# Designing a minibinder for a PA2169 family protein

The target is a PA2169 family four-helix-bundle protein from Candidatus Manganitrophaceae.

Target sequence: MEYKGAIMRDDEIVEALNDLIETDHNAIGAYNTAIDGLDKHPTLRDSFITFRGDHERHVRELSPFVRQYGGDPEKKPGGMGVLQKGWTAVSKLGGADAILSAMVSNEESAVSAYEAGATKNFPPDILQYVQRGLQDERKHLAYCKSEYERLKKAA

Starting binder: MTREEREERVAKLFFKALRKDIKEKTGITDPKDAALEVNEFMDYFMFKAPESAEEYNDLLDDPDVTEEQVAAFVRKKYKKFLEWRAKQ

Backbone model:
């Protein structure tokens, strides 16, 4: 019996998963900072707490696969993630709509990362989690865009 | 200074320099308008200027990076952003 199709090497799987995990760590840091700025917007704050939880779950779900394929899962944001967290802190000075504007950009980046991951030839069990994560990021982005437009209209 | 400490320091210096450049180049002083300008620049810098990550990491890789180097880098990138935005 012959199987046809390209499969990723172990090192390619590790690298691609760690790119996604780093994206999630960066997002967690940005959400922590954004949440601190939303005391006066409890519904929005609660939604962001949920979205942070989704990014944390992505890290938990993908990390075992990294280890299975012989890698070490990313454990923290990269240097651009630290800059991204600082950006969100500055956005707090502009209130909830500035925070939302920054998070739209951040979730556009997360969607882009997960879209790139979903085009890769991962084993089916990994791809299932990548596709679910992509669905989560698209929901986060849509929410941030919708809330940004709503707050802009109310100004 | 650890790499992580340098990352935090450089990020602080980055935004210090950026706020100064925004005031100087645009005259924006209102905190909300300044934050929105920061958002437009950061969207460009992080996600639409493909060389930014490599250049920023080069700053982080230099254990002797100075405030003046960070300020010069930010001034260059903010000028490029203004040129890019003028063409949109």
């Amino acid at each position: 019996m012959e199987y046809k199709g390209a499969i990723m090497r172990d090192d390619e799987i590790v690298e691609a998963l760690n790119d996604l995990i780093e994206t999630d760590h960066n997002a967690i840091g940005a959400y922590n900072t954004a949440i601190d700025g939303l005391d006066k917007h409890p519904t929005l704050r609660d939604s962001f707490i949920t979205f942070r939880g989704d990014h944390e779950r992505h890290v938990r779900e993908l990390s075992p696969f990294v280890r299975q394929y012989g890698g070490d899962p990313e454990k923290k944001p990269g240097g651009m993630g630290v800059l991204q967290k600082g950006w969100t802190a500055v956005s707090k000075l502009g209130g909830a709509d500035a925070i939302l504007s920054a998070m739209v950009s951040n979730e556009e980046s997360a969607v882009s990362a997960y879209e790139a991951g979903a085009t890769k030839n991962f084993p089916p069990d990994i791809l299932q989690y990548v596709q679910r994560g992509l669905q989560d990021e698209r929901k986060h982005l849509a929410y941030c865009k919708s809330e940004y437009e709503r707050l802009k209209k109310a100004a | 200074m650890t790499r992580e400490e340098r990352e935090e320091r450089v990020a602080k210096l980055f935004f210090k320099a950026l706020r100064k450049d925004i005031k100087e180049k645009t005259g924006i002083t209102d905190p909300k308008d300044a934050a929105l300008e920061v958002n437009e620049f950061m969207d460009y810098f992080m996600f639409k200027a493909p060389e930014s990550a490599e250049e920023y990491n080069d700053l982080l890789d230099d254990p002797d990076v100075t405030e003046e180097q960070v300020a010069a880098f930010v001034r260059k990138k903010y000028k490029k952003f203004l040129e890019w935005r003028a063409k949109q």

All structures and outcomes here are computed predictions, not measurements.

## Mutant 1

The starting binder is the first reference. Its M42 packs against target L83 and W87, and its Y56 against M80 and L83. Would M42F+Y56S make the modelled complex more or less stable?

Much less stable. F42 keeps the same partners, but S56 only grazes L83, and binder A11 loses that residue. Stripping cover from this hydrophobic patch may be costly, though the bulkier F42 could also contribute.

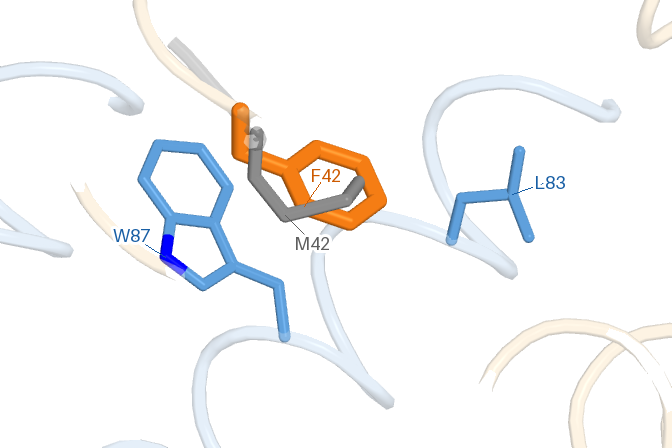
M42F beside target L83 and W87, with the old side chain gray, the new one orange and target residues blue. Dashes in these pictures mark polar contacts in a single prediction; the text counts only contacts that most of the models share.

## Mutant 2

Binder F47 lies against target W87, S105, N106 and S109, while A53 touches M80. Is F47N+A53Q predicted to improve, impair or maintain binding?

It likely improves binding, and becomes the reference. N47 hydrogen-bonds to the target's S105 backbone and touches S109, while Q53 stays on M80. A polar residue may suit this serine-rich surface, but neither substitution is tested alone.

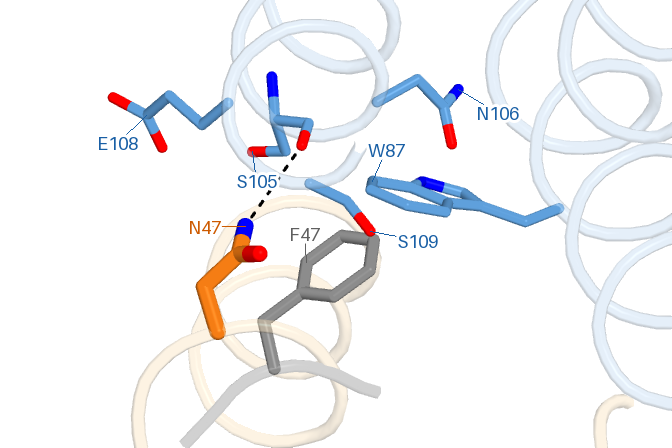
F47N with target W87, S105, N106, E108 and S109.

## Mutant 3

Binder K32 touches target G94 and forms a salt bridge with D97; E54 has no steady contact. How would K32R+E54D change predicted engagement?

It leaves engagement about unchanged, so the reference stays. R32 reproduces the lysine's contacts and D54 remains off the interface, as might be expected of charge-preserving swaps.

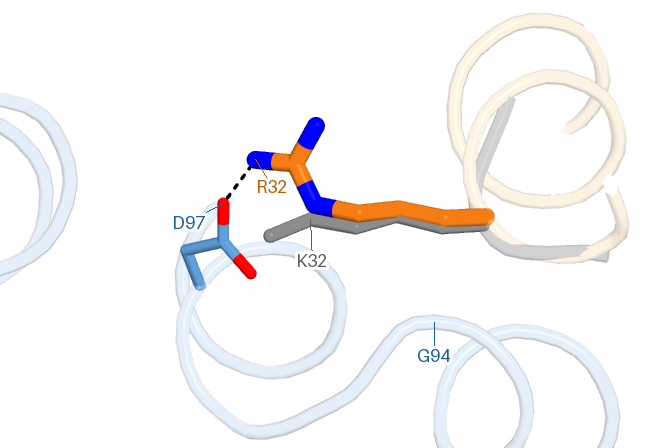
K32R with target G94 and D97.

## Mutant 4

Binder E7 rests on target G79 and V82. With E7D, would the modelled complex be more or less stable?

About equally stable, and E7 is retained. The shorter aspartate reaches both residues, suggesting that the extra length is unnecessary.

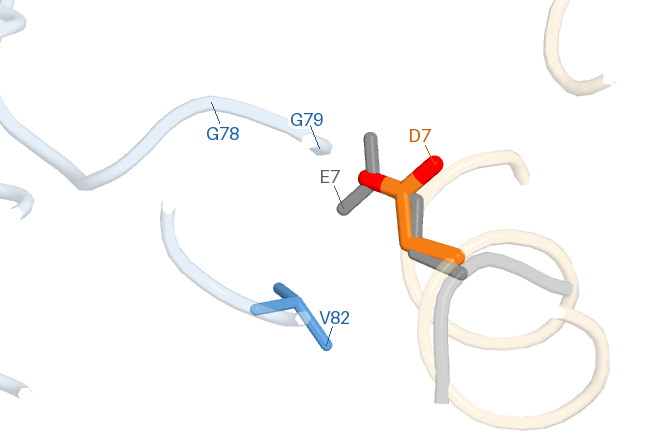
E7D with target G78, G79 and V82.

## Mutant 5

Binder V38 packs against target V90. Estimate whether V38M improves, impairs or maintains predicted binding.

It likely impairs binding and is dropped. M38 still touches V90, but binder F15 no longer does. The longer side chain may disturb a snug fit around that valine.

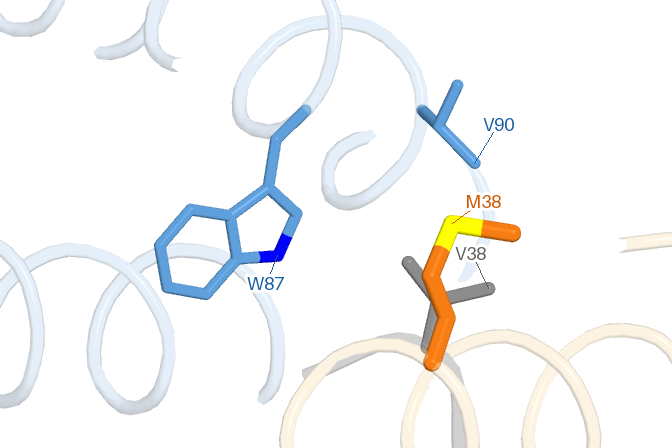
V38M with target W87 and V90.

## Mutant 6

Neither binder E55 nor K79 touches the target consistently. How would E55Q+K79A change modelled engagement?

Engagement is essentially unchanged, as is the reference. Neither replacement gains a steady contact, so these charges appear to matter little to the interface.

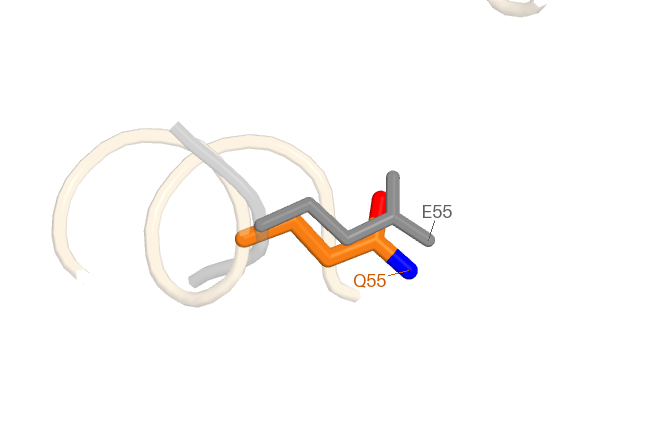
E55Q, with no target residue close enough to draw.

## Mutant 7

Binder L36 touches target A98. If L36F went in, would the predicted complex be more or less stable?

More stable, making this the new reference. F36 spreads across target D97, A98, S101 and Y148, and binder K32 gains a hydrogen bond to the G94 backbone. The broad ring probably covers surface that leucine cannot reach.

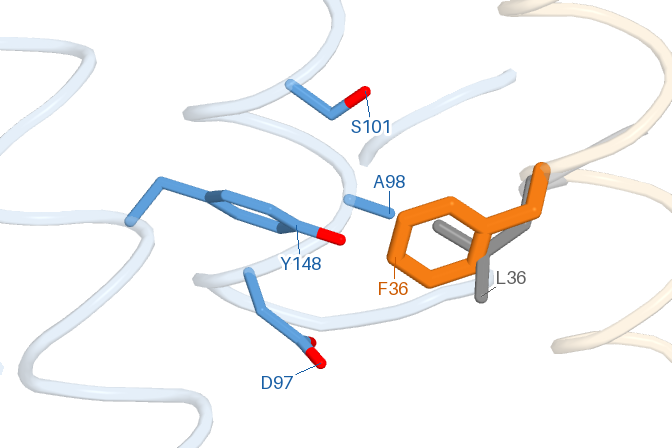
L36F with target D97, A98, S101 and Y148.

## Mutant 8

Binder A35 sits just within reach of target V90, S91, G94 and A98, while F45 packs on M80 and L83. Is A35D+F45Y expected to improve, impair or maintain binding?

It likely impairs binding severely and is discarded. D35 only brushes V90 and L93, Y45 loses M80, and binder K32 loses G94. Either the carboxylate or the hydroxyl could be unwelcome on these largely nonpolar surfaces.

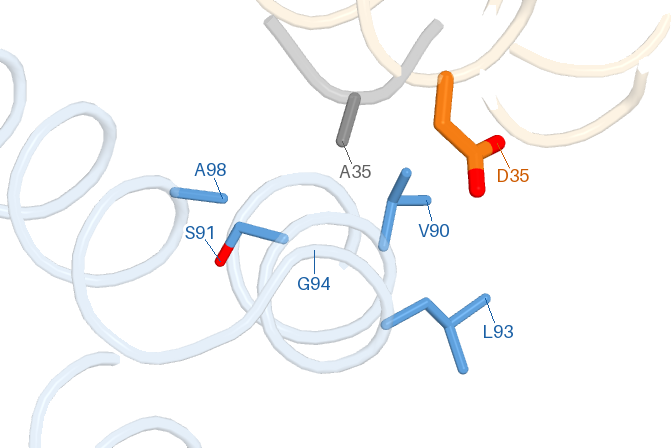
A35D with target V90, S91, L93, G94 and A98.

## Mutant 9

Binder K32 bonds to target D97 and the G94 backbone. Binder D43 hydrogen-bonds to S105, near the like-charged E108. How would K32M+D43N change predicted engagement?

It weakens engagement greatly, so the reference stands. M32 keeps only packing on G94, while N43 retains the S105 bond without the repulsion. Binder F36 also loses Y148, and M46 trades W87 for M80. The lost salt bridge is an obvious suspect, but this pair cannot establish the cause.

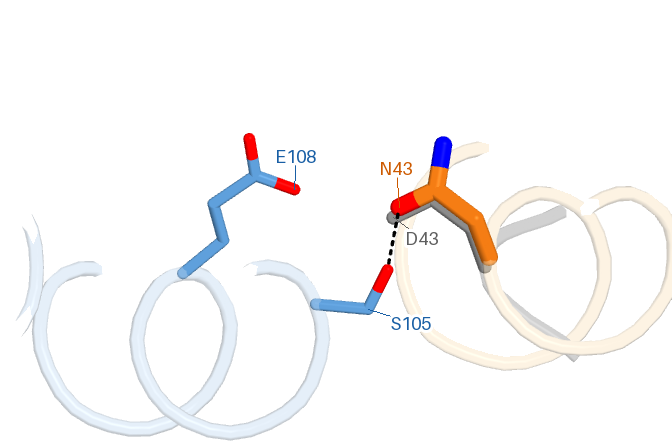
D43N with target S105 and E108.

## Mutant 10

Binder Q53 lies against target M80. Would Q53K make the modelled complex more or less stable?

About equally stable, and Q53 stays. Lysine also packs on M80, so the contact probably depends on the side chain's carbon stem more than its tip.

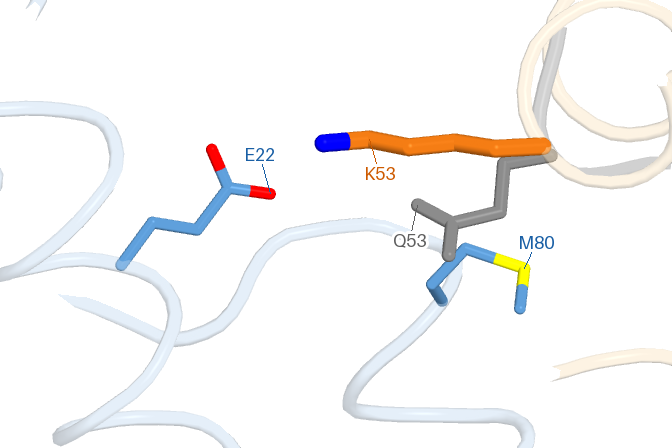
Q53K with target E22 and M80.

## Mutant 11

Binder K32 still bonds to target G94 and D97. Estimate whether K32S improves, impairs or maintains predicted binding.

It likely maintains binding, and the reference is kept. S32 loses both bonds and merely skims L93 and G94, while binder A35 settles against L93. The salt bridge thus seems dispensable, and its loss alone is unlikely to explain mutant 9.

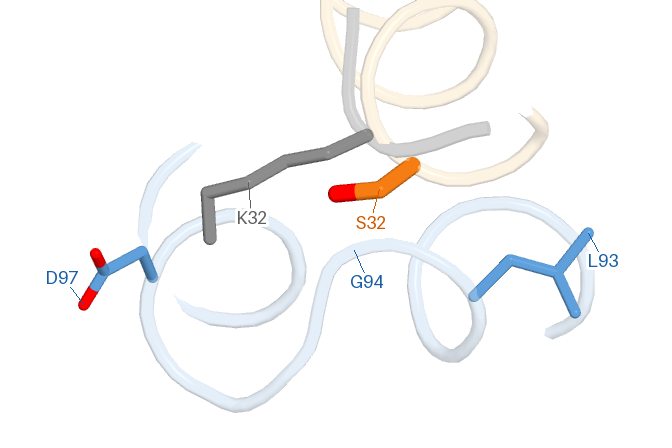
K32S with target L93, G94 and D97.

## Mutant 12

Binder E4 grazes target K76, K32 engages G94 and D97, and A35 lightly touches the surface around V90. How would E4F+K32H+A35E change modelled engagement?

It weakens engagement sharply and is set aside. F4 grazes V82, and H32 hydrogen-bonds to D97. E35 presses on V90, L93 and G94, while binder V38 loses V90. As in mutant 8, an acid faces nonpolar residues, which suggests a shared cause without isolating it.

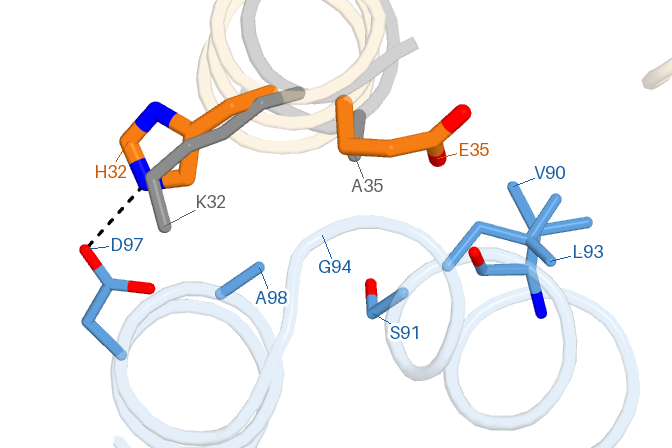
A35E and K32H with target V90, S91, L93, G94, D97 and A98.

## Mutant 13

Binder N39 hydrogen-bonds to target W87 and the A98 backbone, and packs on A102. With N39S, would the predicted complex be more or less stable?

Far less stable, so N39 remains. S39 still bonds to W87 but loses A98 and A102, and binder K32 loses its bond to G94. Serine may be too small to fill this space between target helices.

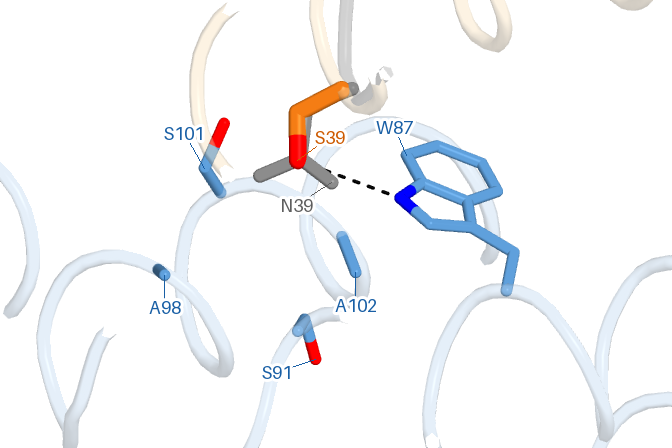
N39S with target W87, S91, A98, S101 and A102.

## Mutant 14

Binder E7 touches target G79 and V82, and N39 spans W87, A98 and A102. Is E7Q+N39V predicted to improve, impair or maintain binding?

It likely maintains binding, leaving the reference in place. Q7 keeps only G79. V39 gives up the hydrogen bonds but packs on S91, S101 and A102. Compared with serine, this suggests that filling the space can make up for lost polar bonds.

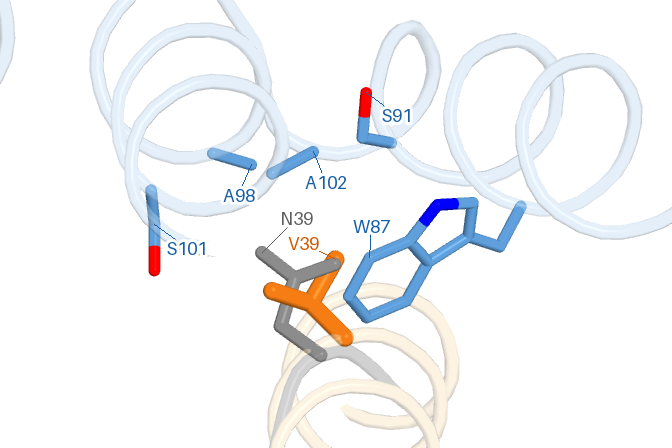
N39V with target W87, S91, A98, S101 and A102.

## Mutant 15

Binder K32 engages target G94 and D97, N47 bonds to the S105 backbone and touches S109, and N57 scarcely reaches M80. How would K32R+N47H+N57M change modelled engagement?

It strengthens engagement and becomes the reference. R32 preserves the lysine's contacts. H47 adds a bond to the S105 side chain and packing on E108, and M57 packs against M80. Since K32R changed little in mutant 3, these added contacts are the likelier explanation, though their shares are unknown.

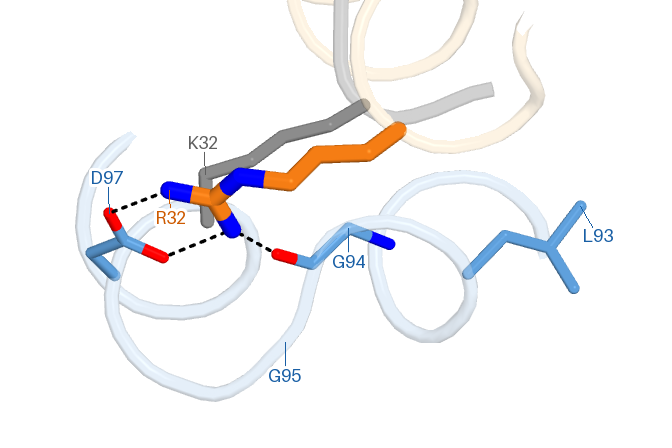
K32R with target L93, G94, G95 and D97.

## Mutant 16

Binder E7 rests on target G79 and V82, and A35 now packs on L93. Would E7S+A35V make the predicted complex more or less stable?

About equally stable, so neither is adopted. S7 keeps only V82, while V35 touches V90, S91, L93 and G94. Position 35 apparently has some spare room, which points to charge more than size as the trouble with the acids.

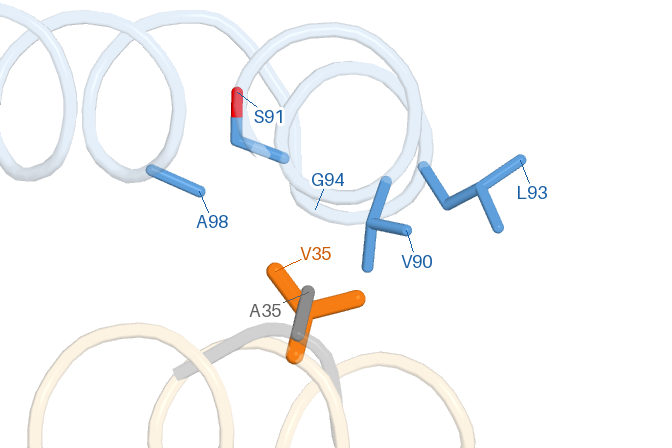
A35V with target V90, S91, L93, G94 and A98.

## Mutant 17

Binder R32 bonds to target G94 and D97, while H47 bonds to S105 and touches E108 and S109. Estimate whether R32Y+H47N improves, impairs or maintains predicted binding.

It likely impairs binding, and the reference holds. Y32 hydrogen-bonds to D97 but lacks the salt bridge and the G94 bond. N47 keeps only the S105 backbone bond, and binder M57 loses M80. Any of these losses might contribute.

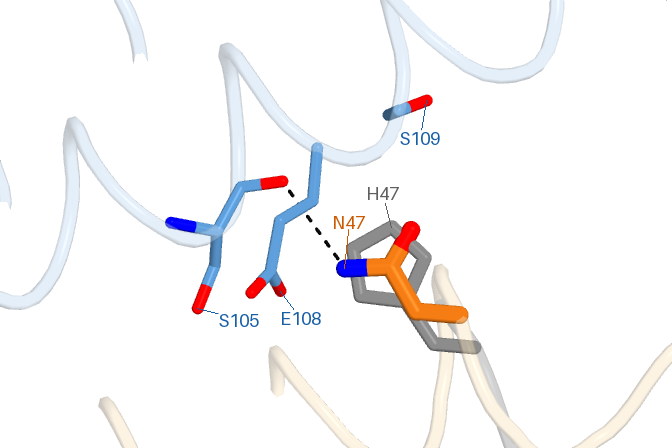
H47N with target S105, E108 and S109.

## Mutant 18

Binder P31 grazes target L93, D43 bonds to S105 near E108, and H47 contacts S105, E108 and S109. How would P31K+D43H+H47N change modelled engagement?

It leaves engagement about the same and is not carried forward. K31 also just grazes L93. H43 packs on W87 and S105 and bonds to S101, while N47 bonds to E108. These new contacts may offset those lost with H47.

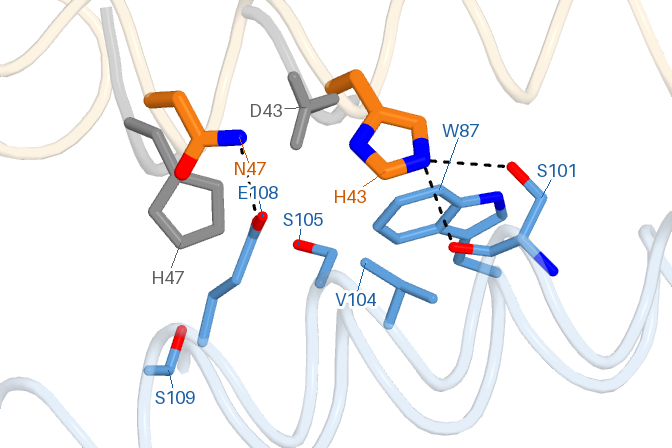
D43H and H47N with target W87, S101, V104, S105, E108 and S109.

## What the predictions favor

The best design is mutant 15, which carries K32R+L36F+F47H+A53Q+N57M relative to the start. It is predicted to bind far better, with a confidently modelled interface.

Final binder: MTREEREERVAKLFFKALRKDIKEKTGITDPRDAAFEVNEFMDYFMHKAPESQEEYMDLLDDPDVTEEQVAAFVRKKYKKFLEWRAKQ

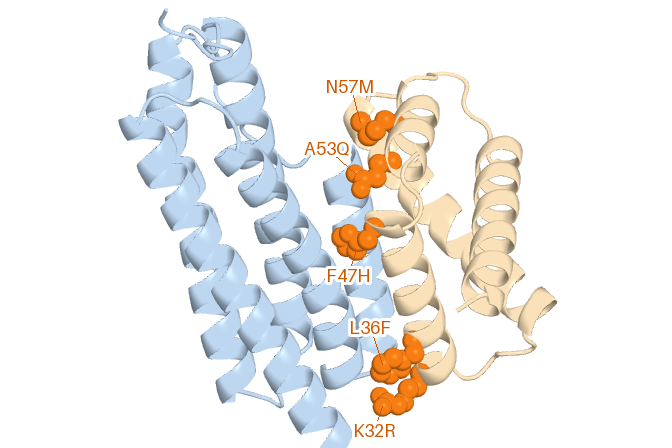
The final complex, with the target pale blue, the binder pale orange and side chains that differ from the start as orange spheres.

The predictions favor hydrophobic cover for target M80, L83, W87 and V90, supplied by binder F14, F15, V38, M42, M46, Y56 and M57. They prefer a compact valine at binder position 38, an aromatic ring at 36 over target D97 and A98, and asparagine or possibly valine at 39. Near target S105, the best design uses a hydrogen-bonding histidine at 47. Position 35 suits a small nonpolar residue, whereas 7 and 53 are tolerant, and 32 accepts lysine, arginine or serine.

The predictions argue against methionine at 38 and serine at 39. On evidence from combined substitutions only, they also discourage acids at 35 and the pairs M42F+Y56S, K32M+D43N and R32Y+H47N.